A tyrosine on a strand of methylmalonyl-CoA mutase marks this binding site, offering both an aromatic ring to lean against and a backbone edge to pair with. Around it lie isoleucines, a methionine and several charged side chains. Its partner here is a 65-residue minibinder.

The target sequence: MEKKIRILIARLGMDAHWRGSIVVAKALRDAGMEIIYGGNQNPENIVRMAIQEDVDIIGLSSLSGNHLELAPKVVKLLKKEKAGDIKVIFGGTVAPDDIPKLKKAGIVEVFGPGSSLKKIIESVERIAAGPAV

The starting binder: SNYVTIKLPNAPNMKFPLESGGKSPAEVLRDFGESLLRAAEKIESPEDRRLMRELAEEALETARQ

Here is the predicted structure of the unmutated complex.
């Protein structure tokens, strides 16, 4: 296909969920996706980068427990910028009680420890294909 | 494509190979991380240089795992 799934991979705040993000990026790229790496960024910069790069998906990570503050802020800012069609997923260690909170805030999928690369790839492909809505 | 794009806040995007071609996984990550460190030396913006170095250190640490 002439259009590839474009995904921005970014880390929230000063957190370093850097272990494994390169492995995930390589797996997604090998599956045929275009990977844009944004590094550690605040939510405002993540949204700006995602719009500038016309991505389909933003993949967020964090280990510091600030995900309940910062990840929903990304979703809110996307809506404010009329870019709500960009989907947001989250990867990392997330307390079980926090998963429903992230999903209620508009995070489409949360990948915890033990998520396989195959499952991540399949989910990203499904999300990028979009609901018919 | 055999590369990953790095989005820099204050400069044009940079592309770096992340290819397996006959290399071990550790060697791929080490070569990638070293190329990022070399590129960081030439970046004038402190913010962009820090971002590049952080990614390089992630790749190099992962390669040692």

Every structure and binding outcome below is a model's prediction, not a measurement.

That tyrosine is the target's Y37. At the start, the binder's first strand pairs with the backbone of target I35 and Y37, while its second helix reaches target R11, R19 and I22. Each candidate adds mutations to the best binder so far, the incumbent, and they are kept only if it comes out ahead.

What does L18M+L55I do? Binder L18, in a loop, rests against target K26 and forms a backbone hydrogen bond with R29, while L55, in the second helix, lies on target Y37. The pair is predicted to strengthen binding and becomes the incumbent. Both positions keep their partners, with M18 adding target I22 and I55 adding G39, and binder V28 now meets K26. Broader nonpolar contact is a plausible reason, though neither mutation can take the credit alone.

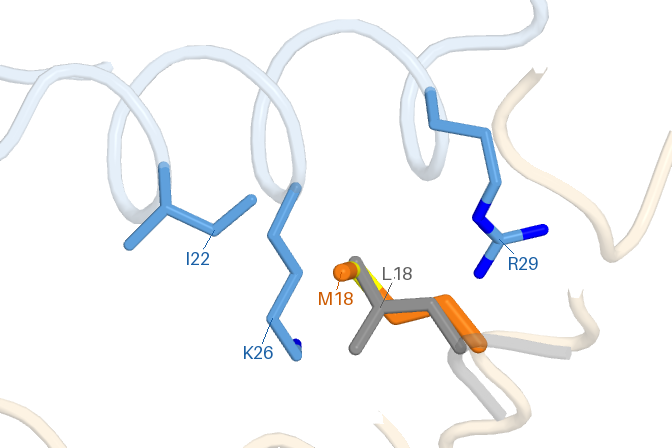
L18M beside target I22, K26 and R29, with the old side chain gray, the new one orange and target residues blue. These views use one predicted model apiece and draw its polar contacts as dashes; only those that persist from model to model count as bonds in the text.

How does T5P fare? T5, in the binder's first strand, pairs its backbone with target I35 and Y37 and touches I36. Computed binding drops steeply, and the candidate has no reliable placement. Proline lacks an amide hydrogen and restricts the backbone, so it probably breaks the strand pairing.

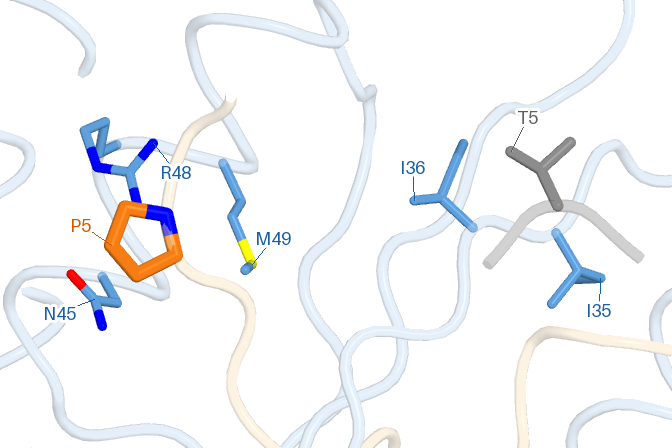
T5P, overlaid on the earlier pose, with target I35, I36 and M49.

What about V4I+L51K? V4, on the same strand, touches target I35, and L51, in the second helix, sits against target G39. Predicted binding is about level, so the incumbent stays. I4 extends to target A25 and R29, and K51 hydrogen-bonds to the backbone of target N40. Losses elsewhere, including binder P9 against target M49, may cancel those gains.

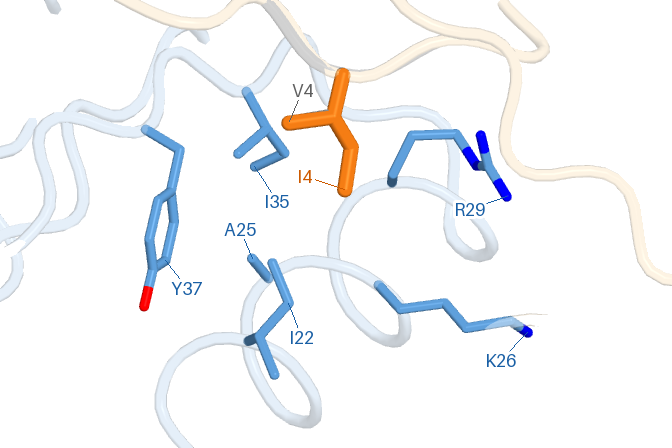
V4I among target A25, R29 and I35.

Does S1D+N13V change things? The binder's S1 grazes target R29, and its loop residue N13 hydrogen-bonds to target E53. This candidate comes out far behind in the prediction. With no dependable pose to inspect, the contacts cannot tell us why.

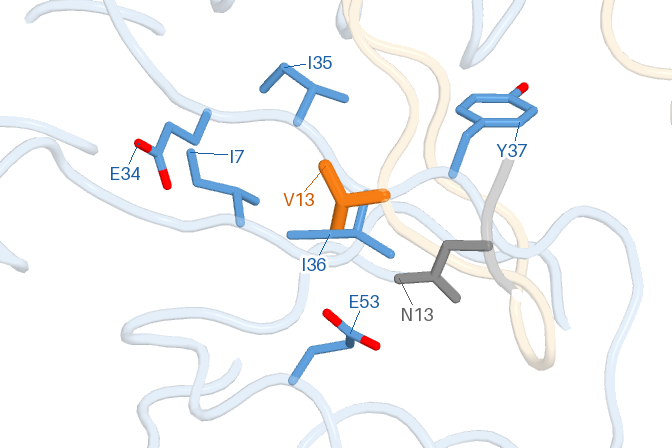
N13V, superimposed on the earlier pose, near target I36, Y37 and E53.

What happens with N13K+L51S? It replaces the binder's partners for target E53 and G39, respectively. The candidate is predicted to bind much more weakly. The binder shifts, and K13 pairs with the backbone of target Y37 and forms a salt bridge with E53, but also sits near the target's positive R6. S51 has no lasting contact. Charge repulsion or lost packing could be responsible.

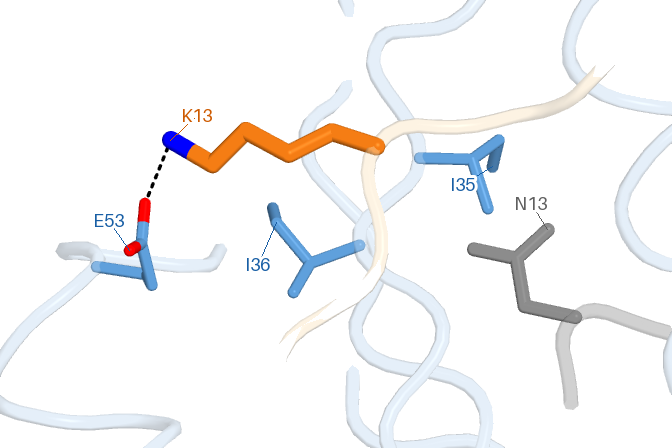
N13K with target I35, I36 and E53, the old binder laid onto the new pose.

Where does S1Q+V4A land? Binder S1 only brushes target R29, whereas V4 rests on target I35. Computed binding goes down sharply. Q1 skims target K4, A4 hardly reaches I35, and binder M18 loses target I22. Since the candidate with isoleucine at position 4 holds level, alanine may be too small, though its effect is not isolated.

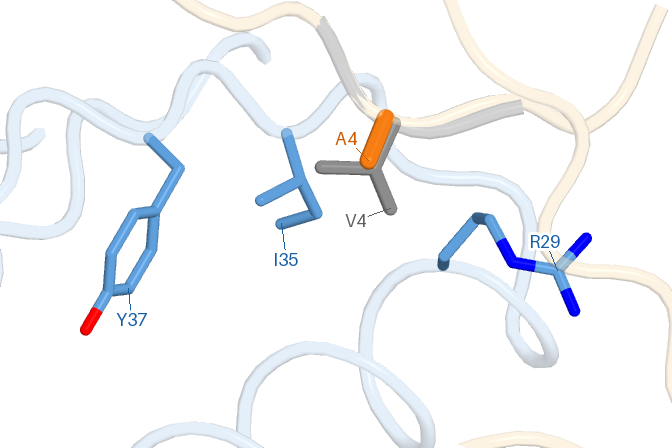
V4A next to target R29, I35 and Y37.

How about S20D+E58H? The binder's loop residue S20 hydrogen-bonds to target K26. E58, in the second helix, forms a salt bridge with target R11, hydrogen-bonds to S21, Y37 and the I22 backbone, and lies against I22. The pair is expected to hurt badly, and no trustworthy pose emerges. Histidine is mostly neutral and probably cannot sustain the carboxylate's network, although S20D may contribute.

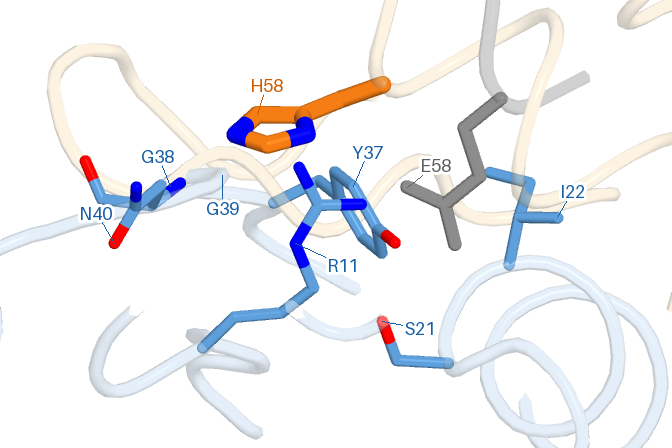
E58H, placed on the earlier pose, amid target R11, S21, I22 and Y37.

What does A59L bring? A59, in the binder's second helix, makes only glancing contact with target I22. The mutation is predicted to weaken binding greatly. Leucine does settle against I22, but binder M18 and E58 lose their packing there, and E58 loses its hydrogen bond to target S21. The larger side chain seems to crowd out its neighbors.

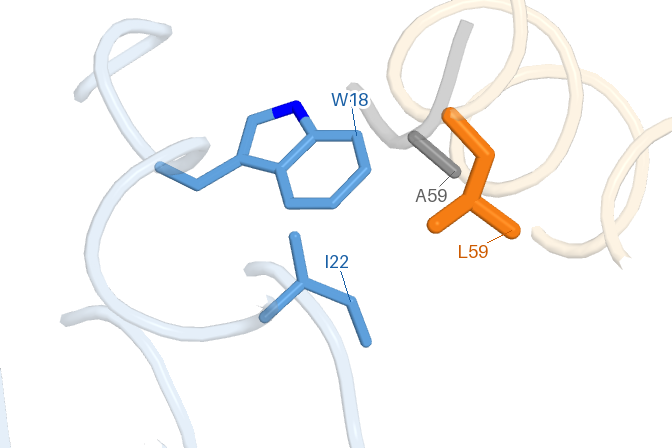
A59L beside target W18 and I22.

And N13I+T62I? Binder N13 hydrogen-bonds to target E53, while T62, in the second helix, touches target I22. The prediction puts this candidate far behind. I13 lies against E53, I62 finds no stable partner, and the pose moves, separating binder V4 from target I35 and P9 from M49. Replacing these polar groups with hydrocarbon apparently unsettles the fit, but either mutation could be the cause.

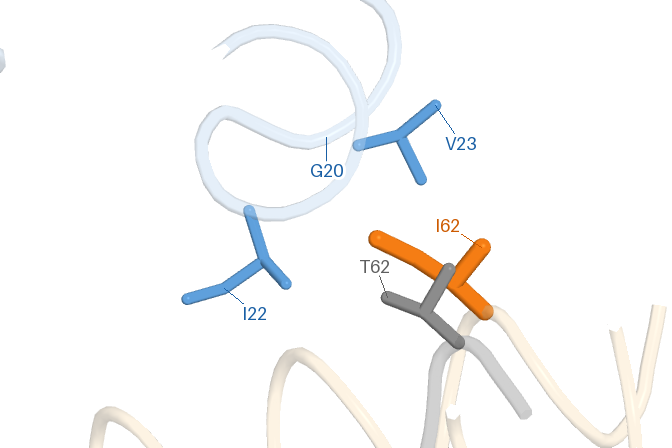
T62I with target G20, I22 and V23.

What comes of N13A+E44P? Both sit in binder loops, N13 bonded to target E53 and E44 without a regular target contact. Computed binding goes up, and both mutations join the incumbent. A13 just brushes E53, and P44 stays off the interface. Binder N2 and P9 gain contacts with target R29 and N45, while binder K7 loses its salt bridge to E53. The contacts offer no clear explanation, though proline might stiffen its loop.

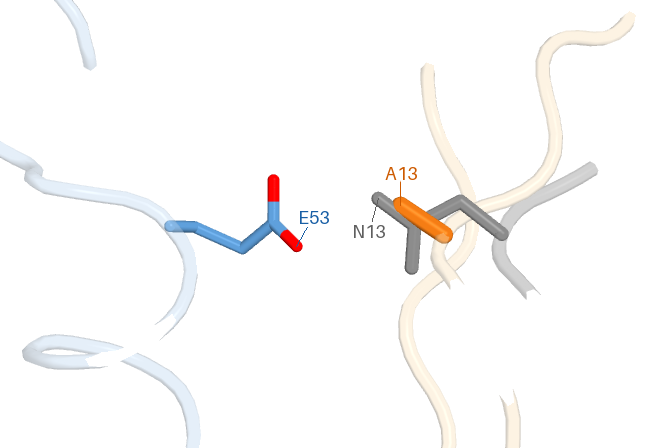
N13A near target E53.

How does S1W+K7A compare? Binder S1 lightly touches the target around R29 and E34. K7, just past the first strand, pairs with the backbone of target Y37, lies along I36, M49 and E53, and hydrogen-bonds to Q52. The prediction is essentially unchanged, and neither mutation is kept. W1 makes a backbone hydrogen bond to R29, and A7 retains Y37 and M49, suggesting that the long lysine is dispensable.

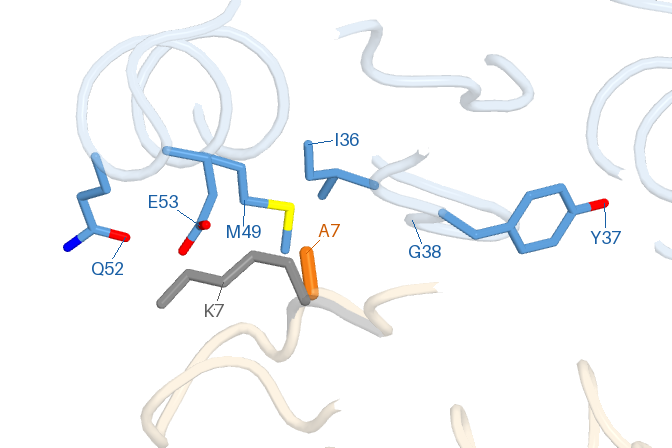
K7A among target I36, Y37, M49 and E53.

What does L51K do alone? In the incumbent, L51 only skims target N40 and Q41. Computed binding holds steady, so leucine stays. The lysine again hydrogen-bonds to the N40 backbone, a bond that may merely replace one with water.

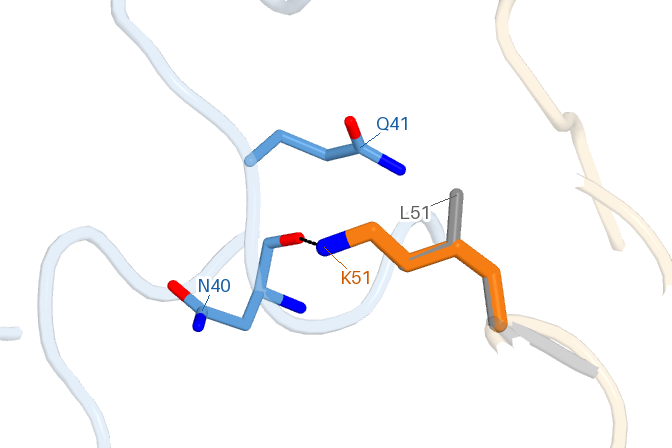
L51K alongside target N40 and Q41.

Does F32M make a difference? F32, in the binder's first helix, has just a light contact with target I22. The candidate is predicted to bind far more weakly. Methionine actually sits more fully against I22, so the contacts do not explain the loss. The aromatic ring may support the binder's own fold.

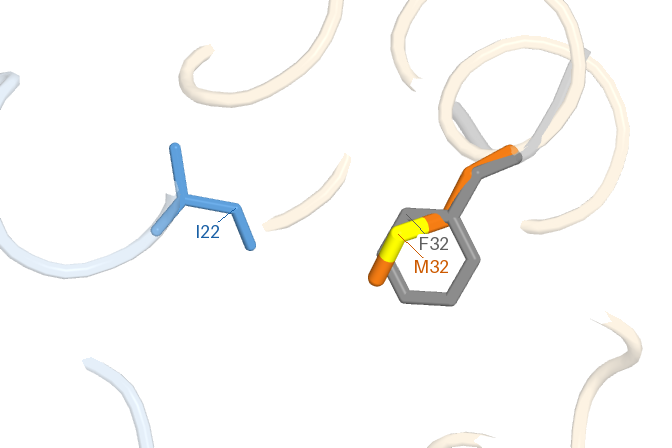
F32M next to target I22.

What about K7A by itself? The binder's lysine still runs along target I36, M49 and E53, bonding to Q52 and the Y37 backbone. This candidate comes out ahead in the prediction and becomes the incumbent. A7 keeps the backbone pairing and M49, while binder E61 gains a salt bridge with target R19. Alanine may preserve the useful contacts without the cost of immobilizing a flexible side chain. The earlier tie suggests that S1W offsets this benefit.

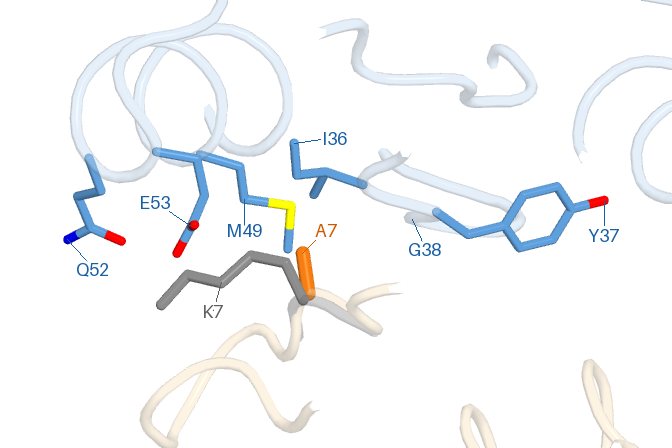
K7A with target Y37, M49, Q52 and E53.

Where does T5W+E61Y end up? Binder T5 pairs with the target strand and touches I36, and E61, in the second helix, holds the salt bridge to target R19. The combination is expected to hurt binding. W5 keeps the strand contacts, and Y61 still touches R19, with a hydrogen bond in place of the charge pair. Losing that charge is the likelier cause, though tryptophan's bulk could matter too.

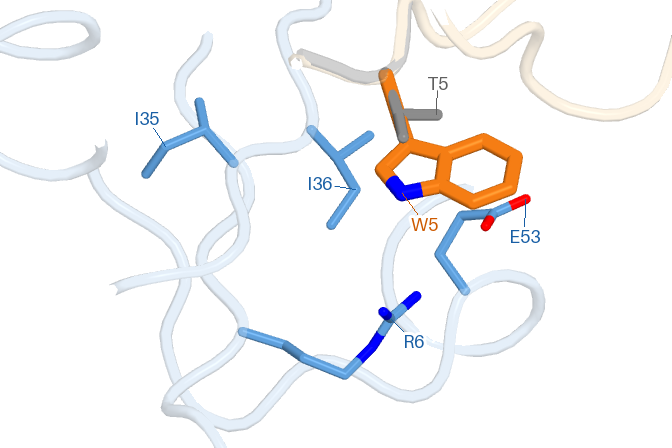
T5W near target R6, I35 and I36.

What follows from I6N+I55F? I6, in the binder's first strand, grazes target Y37, while I55 fits against target Y37 and G39. Computed binding falls a long way, leaving no convincing pose. Phenylalanine may be too large for a spot that accepts leucine and isoleucine, or asparagine may remove nonpolar support from the strand.

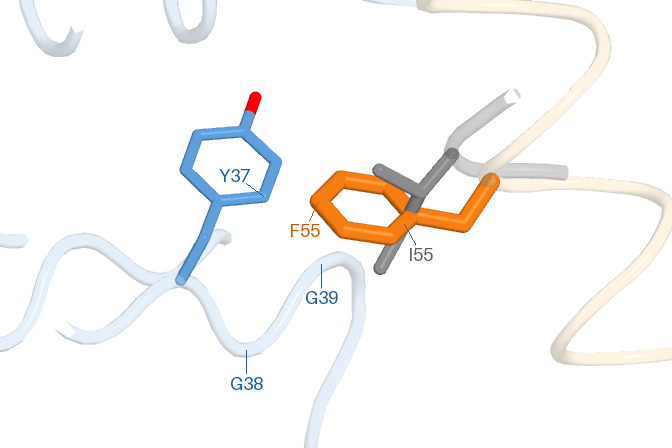
I55F, overlaid on the earlier pose, with target Y37, G38 and G39.

How does A7S+L29R turn out? Binder A7 contacts target Y37 and M49, and L29, in the first helix, leans on target K26. The pair is predicted to weaken binding severely. S7 keeps alanine's contacts, but the new arginine moves to target V23, and binder S20 loses a hydrogen bond to the target's R29. A positive charge near target K26 is a reasonable suspect, although it is not tested alone.

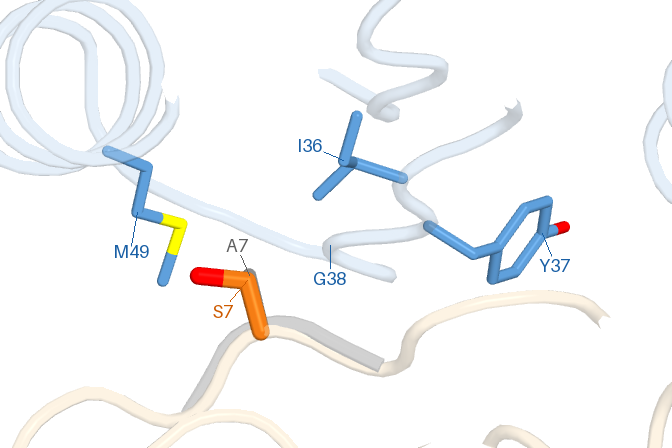
A7S beside target I36, Y37 and M49.

What is the effect of A59Y? The binder's A59 still scarcely reaches target I22. This candidate falls far behind in the prediction. Tyrosine contacts target I22 and Y37 and hydrogen-bonds to the latter, but binder V4, M18 and S20 lose contacts with target I35, K26 and R29, respectively. As with leucine, bulk here appears to gain local contact at the expense of the wider interface.

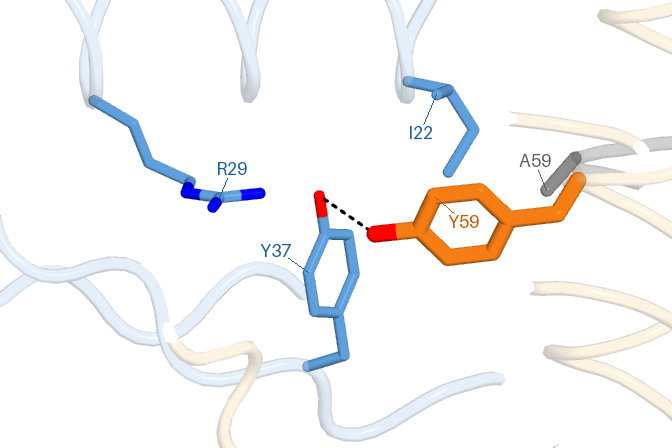
A59Y with target I22, R29 and Y37.

The best design overall carries K7A+N13A+L18M+E44P+L55I. It is predicted to bind much more tightly than the start, with a confidently modelled interface.

Its sequence: SNYVTIALPNAPAMKFPMESGGKSPAEVLRDFGESLLRAAEKIPSPEDRRLMREIAEEALETARQ

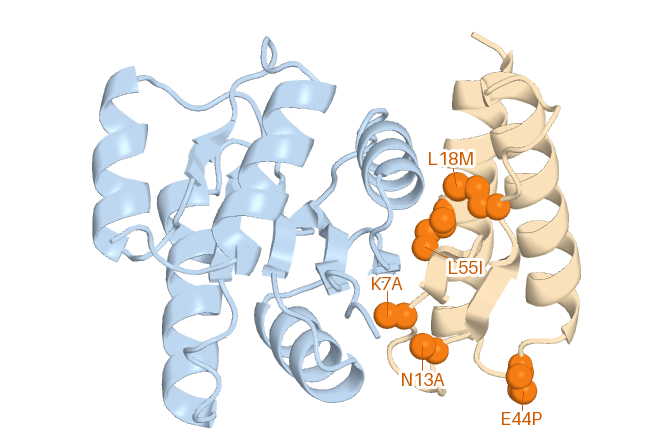
The final complex, with the target pale blue, the binder pale orange and side chains that differ from the start as orange spheres.

The predictions favor a binder that pairs with the target's I35 to Y37 strand through the backbone of binder positions 5 and 7, with valine or isoleucine at 4, alanine at 7 and P9 against target M49. They favor nonpolar side chains nearby, with binder M18, V28 and L29 along target K26 and I55 over target Y37 and G39. Glutamates at binder 58 and 61 answer target R11 and R19, while binder S20 hydrogen-bonds to target R29 and D30, and T62 rests on target I22. Alanine at 13 and proline at 44 are favored as a pair.

On the binder, the clearest things to avoid are proline at 5, bulk at 59 and methionine in place of F32. Paired mutations also caution against removing either glutamate, shrinking position 4, or placing an aromatic ring at 55 or a positive charge at 29.